How does a small helical protein grip a surface where oily side chains lie among polar groups and exposed backbone? Covering the oily parts sheds water favorably, but any polar group buried along the way needs a new partner. That is the problem posed by this site on 6,7-dimethyl-8-ribityllumazine synthase from a Phycisphaerae bacterium.

Target sequence: MQSGSSTTSSASELKVAIITSSYHDNITGELSRGAETAFLEAGGLPEHCIHVQAAGAWELPVLAKQLSQLNQVDAIVALGCIITGETTHDQVIGNAIAQGLMNVSLDWANPVSMGVLTCQTIEQAEARSSSTSSNKGREAMRAAINTAVTLKEFRQ

Starting binder, 81 residues: SDAEARRRQAVYNILRQFFQIVAPDDDDDFFDDFLDFLDDPSGDDAFGEFFDLLRDGDATFRDLFDLYMDYFNRFLDYLNR

Every structure here is a computed model, and every binding outcome is a prediction drawn from such models. Each variant is compared with the parent, the best design so far.

Problem: What does R8K/A10V/F51L do to the starting binder?

Solution: It is predicted to be very harmful, leaving no reliable binding pose. In the parent, binder A10 and F51 both rest against target F154, while R8 has no steady partner. A bulkier valine and a nonaromatic leucine may spoil the fit around that ring.

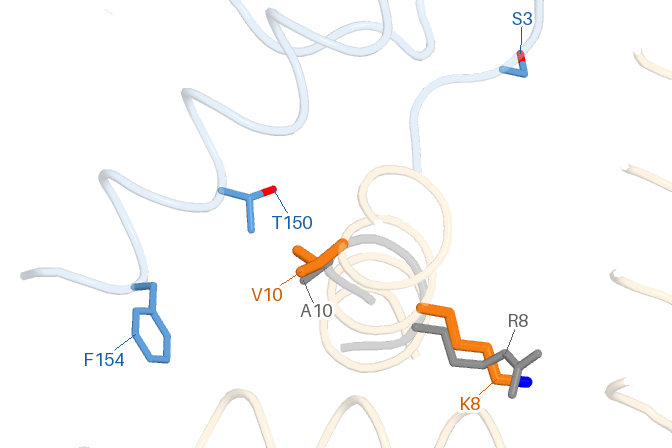
A10V and R8K near target S3, T150 and F154, with old side chains gray, new ones orange and target residues blue. Only one of the repeated predictions is pictured each time, with dashes for its possible hydrogen bonds; only those that persist from model to model count as bonds in the text.

Problem: How does Y12R/R16K fare in the first helix?

Solution: The pair is predicted to be strongly harmful, and the binder's placement becomes uncertain. Binder Y12 lies against target G4 and S5, whereas R16 makes no lasting contact. Flexible arginine may be a poor substitute for a flat ring against this loop.

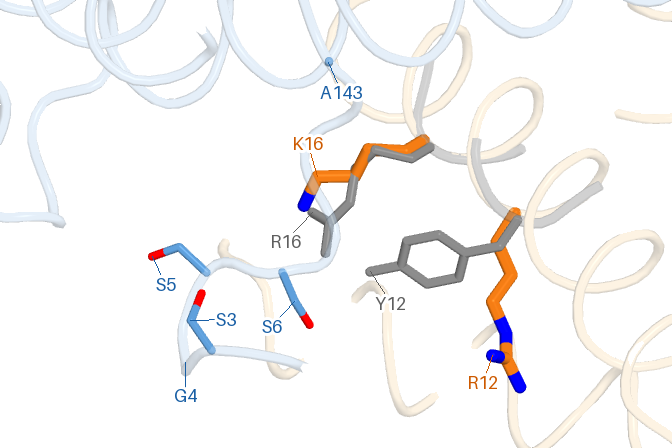
Y12R and R16K beside target S3, G4, S5 and S6.

Problem: What follows from I14N/P24F?

Solution: The prediction is very harmful, with no dependable complex. Binder I14 originally touches target T150, and loop residue P24 meets M114 while its backbone hydrogen-bonds to K136. Asparagine could weaken the helix's nonpolar face, or phenylalanine could crowd the loop.

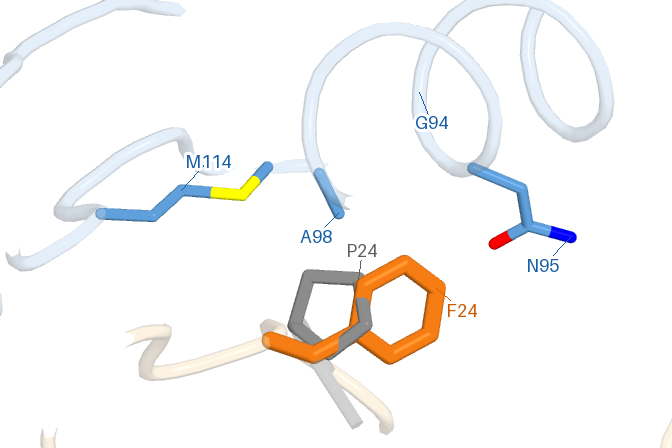
P24F near target G94, A98 and M114.

Problem: What is the effect of R16M/R62H?

Solution: This variant is predicted to be severely harmful and finds no convincing pose. Binder R62, in the fourth helix, lies along target L106 and forms a salt bridge with D107. Shorter, mostly uncharged histidine probably cannot do both, though R16M may also contribute.

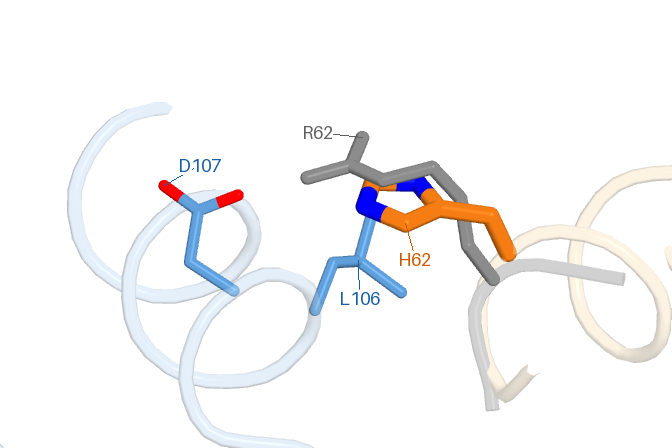
R62H beside target L106 and D107.

Problem: How does the binder respond to Q9P/D39T?

Solution: The change is predicted to be very harmful, leaving the docking unresolved. Binder Q9 touches target S5 and hydrogen-bonds to its backbone, while D39 has no regular contact. Proline cannot donate that bond and may also distort the first helix.

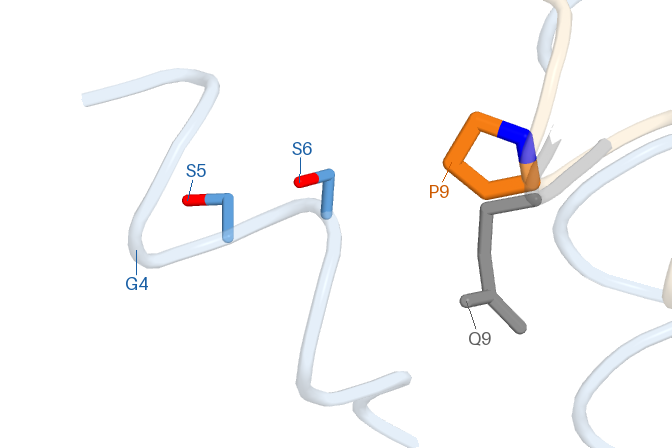
Q9P beside target G4, S5 and S6.

Problem: What comes of D25N/R62D?

Solution: These mutations are predicted to be highly harmful, and no trustworthy pose emerges. Binder D25 only grazes target T118. At position 62, aspartate replaces a salt bridge to target D107 with likely repulsion, making it the more plausible cause.

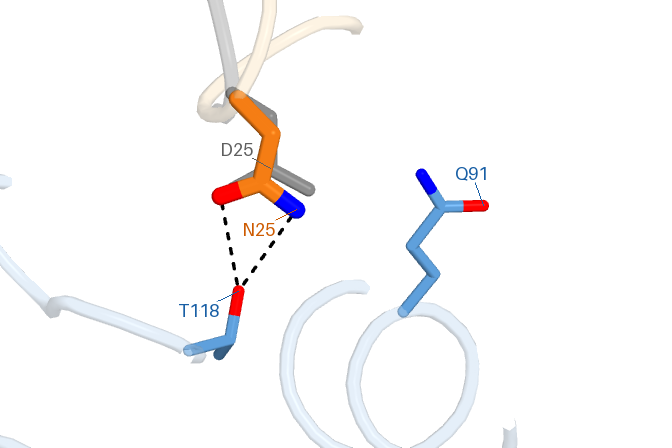
D25N near target Q91 and T118.

Problem: What does Q17F/F61L change?

Solution: It is predicted to be helpful and becomes the parent. Binder Q17 hydrogen-bonded to target V112, S113 and T147. Phenylalanine gives up those bonds but lies against the same residues and P111, suggesting that nonpolar coverage can compensate. Binder L61 keeps target L106 and A109 but releases L151, which binder I14 now reaches. Binder R6 also gains a salt bridge to target E153. Neither mutation can be credited alone.

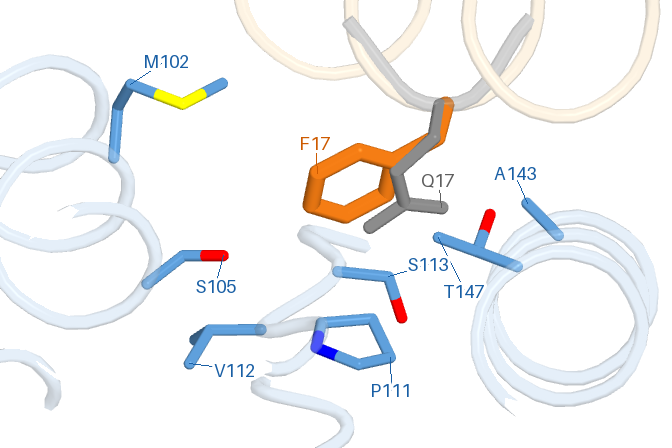
Q17F among target M102, P111, V112, S113 and T147.

Problem: How does F17Y/R55S compare with this parent?

Solution: It is predicted to be harmless but no better, so the parent stays. Binder Y17 keeps the ring's contacts, reaches target M102, and hydrogen-bonds to S105 and the V112 backbone. Position 55 merely brushes target F154 either way. Binder L53 and L54 lose backbone bonds to target R155, perhaps offsetting the gains.

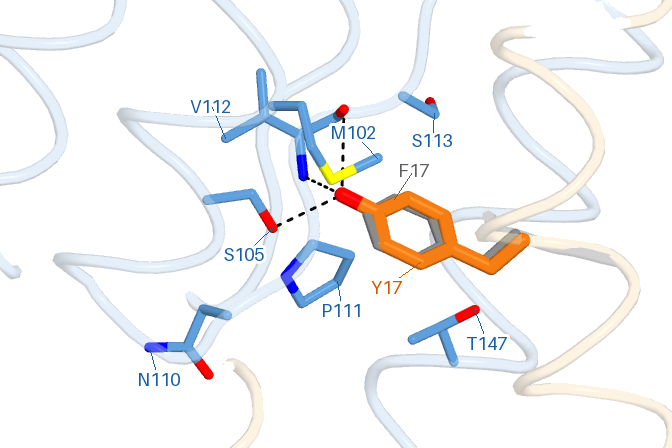
F17Y among target M102, S105, P111 and V112.

Problem: What happens with A10P/F18D?

Solution: A very harmful effect is predicted, with no credible binding arrangement. In the parent, binder A10 touches target F154 and F18 touches M102. Proline may bend the helix, while aspartate brings a charge to a nonpolar contact.

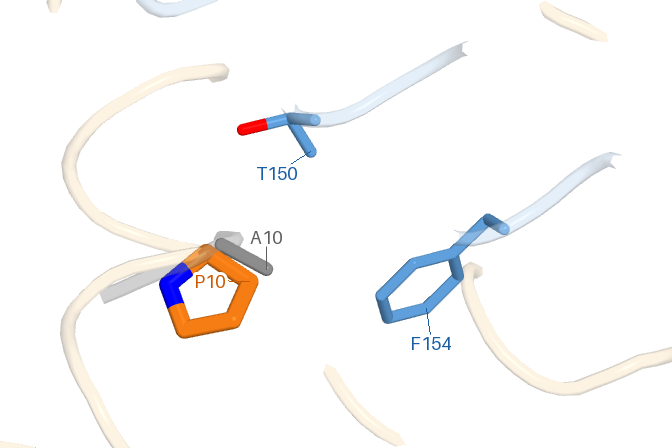
A10P near target T150 and F154.

Problem: Where does R6N/I21Y leave the design?

Solution: The pair is predicted to be neutral and is not kept. Binder N6 holds target E153 through a hydrogen bond in place of the salt bridge. Y21 retains isoleucine's contacts with target A98 and M102, adds L101 and M114, and bonds to the V112 backbone. There appears to be room for a ring, yet the extra contacts bring no net gain.

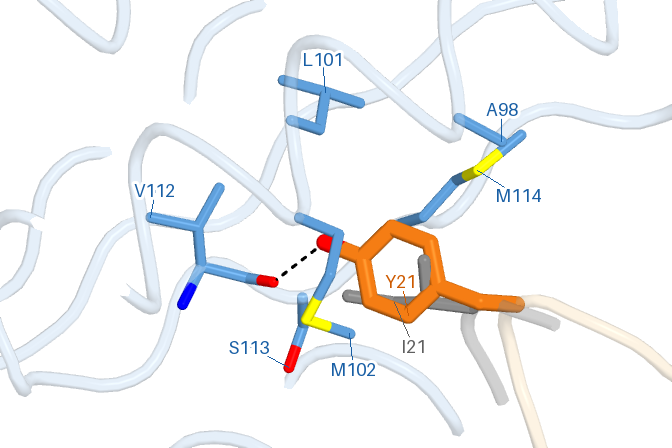
I21Y among target A98, L101, M102, V112 and M114.

Problem: What does R6K/L61W do?

Solution: It is predicted to be harmful, and the parent stands. Binder K6 preserves the salt bridge to target E153. W61 keeps target L106 and A109, adds T147 and L151, and hydrogen-bonds to S105. However, binder I14 loses target L151 and F17 loses S113, so the large indole may be displacing its neighbors.

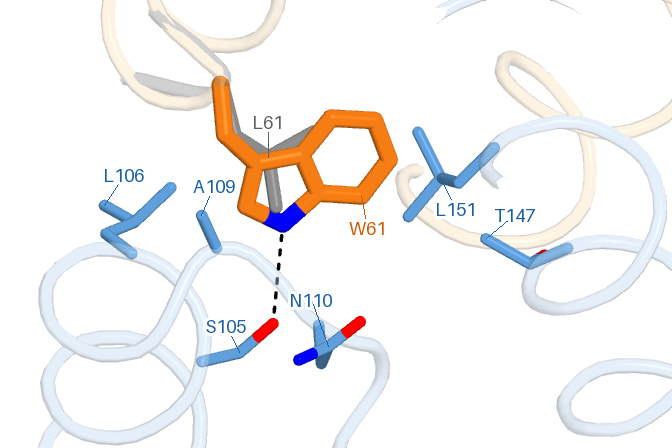
L61W among target S105, L106, A109, T147 and L151.

Problem: How does N13H/I14K/I21D turn out?

Solution: The trio is predicted to be very harmful, with no well-defined pose. Binder N13 touches target N146 and hydrogen-bonds to T150, I14 covers T150 and L151, and I21 covers A98 and M102. Burying charges in place of both isoleucines is probably costly, and histidine may disturb the hydrogen bond.

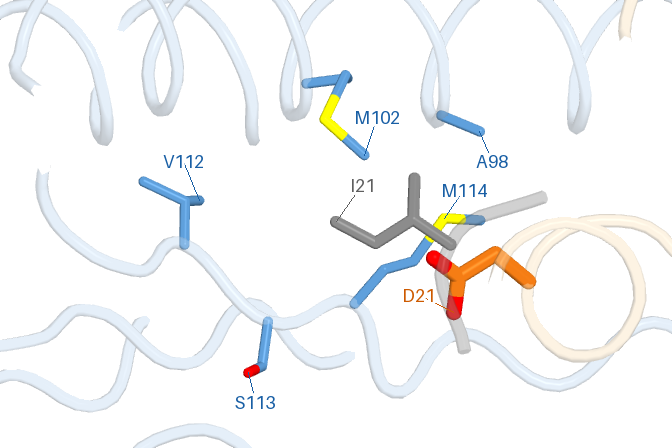
I21D near target A98, M102 and M114.

Problem: What is the result of R6Y/F17Y?

Solution: The variant is predicted to be harmless, without displacing the parent. Binder Y6 trades the salt bridge for a hydrogen bond to target E153 and touches F154. Y17 again bonds to target S105 and the V112 backbone, and again the backbone bonds from binder L53 and L54 to target R155 disappear. The hydroxyl seems to fit without a clear advantage.

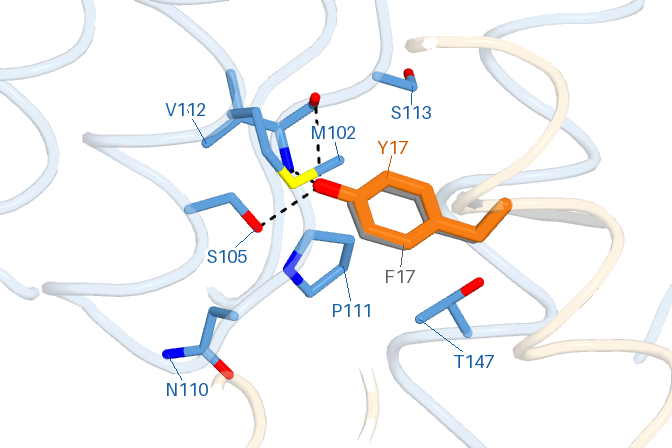
F17Y near target S105, P111, V112 and T147.

Problem: What about L53E/R55P/A59L, in the third helix and the following loop?

Solution: This set is predicted to be strongly harmful, leaving no reliable placement. Binder L53 and A59 hydrogen-bond to target R155 through their backbones, and R55 skims F154. Backbone bonds depend on local shape, which a helical proline or the other substitutions could upset.

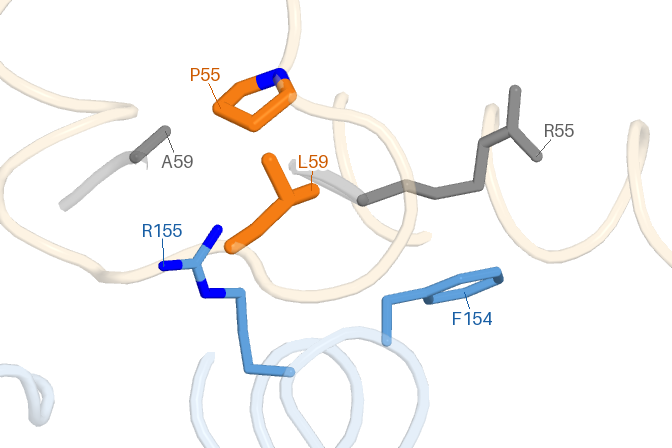
A59L and R55P, laid onto the parent's pose, near target F154 and R155.

Problem: How does R6K/P24L/R55T perform?

Solution: The combination is predicted to be helpful and is carried forward as the parent. Binder P24 had only a glancing contact with target K136, whereas L24 settles against G94, A98 and T118. T55 rests on target F154, which arginine hardly reached, and K6 keeps the E153 salt bridge. Binder F17 also picks up target M102. Broader nonpolar coverage is a plausible explanation, though no mutation is isolated.

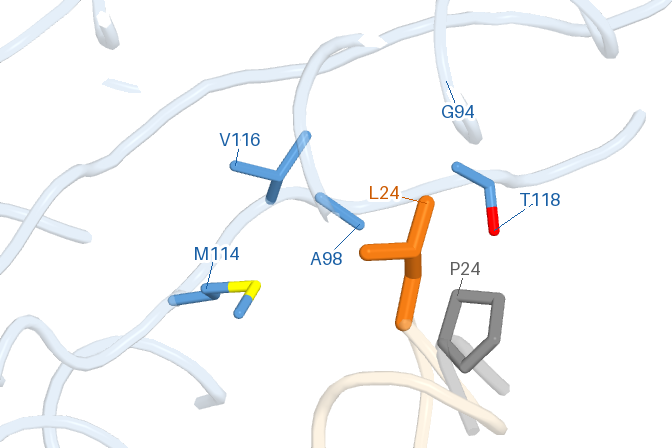
P24L among target G94, A98 and T118.

Problem: What does I21N/D36A/F65Y do to this parent?

Solution: It is predicted to make little difference and is not adopted. Binder N21 keeps target M102 but loses Q99, and Y65 covers M102 and L106 as phenylalanine did. Position 36 stays out of steady contact. Binder Q20 loses its bond to the target M114 backbone, at no apparent net cost.

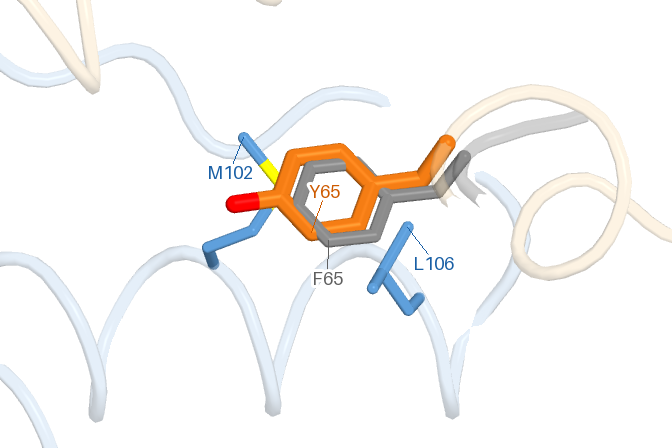
F65Y beside target M102 and L106.

The best design overall carries R6K/Q17F/P24L/R55T/F61L. It is predicted to be far better than the start, with a confidently modeled interface.

Final sequence: SDAEAKRRQAVYNILRFFFQIVALDDDDDFFDDFLDFLDDPSGDDAFGEFFDLLTDGDATLRDLFDLYMDYFNRFLDYLNR

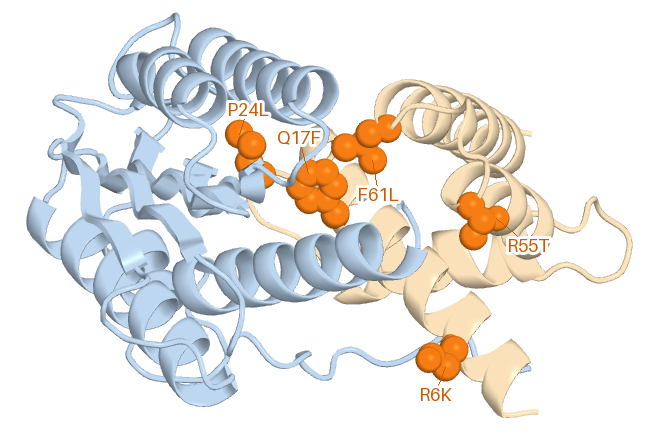
The whole final complex, with the target pale blue, the binder pale orange and side chains that differ from the start as orange spheres.

The predictions favor a largely nonpolar binding face. It has an aromatic ring at binder position 17 over target P111, V112 and T147, and leucine at 24 against G94, A98 and T118. Binder F18, I21, L61 and F65 cover the target helix bearing M102 and L106, while I14 meets T150 and L151. Binder A10, F51, L54 and T55 gather around target F154.

Polar contacts complete the modeled interface: binder Q9 with target S5, N13 with T150, R62 with D107, D25 with R128, and the backbone around 54 and 59 with R155. Position 6 accepts several side chains that can bond to target E153, position 21 tolerates tyrosine or asparagine, and tyrosine also fits at 17 and 65.

The predictions disfavor variants with proline in the contacting helices, charges at 14, 18 or 21, tryptophan at 61, or loss of arginine at 62. Each warning comes from mutations made in combination, so the blame remains an inference.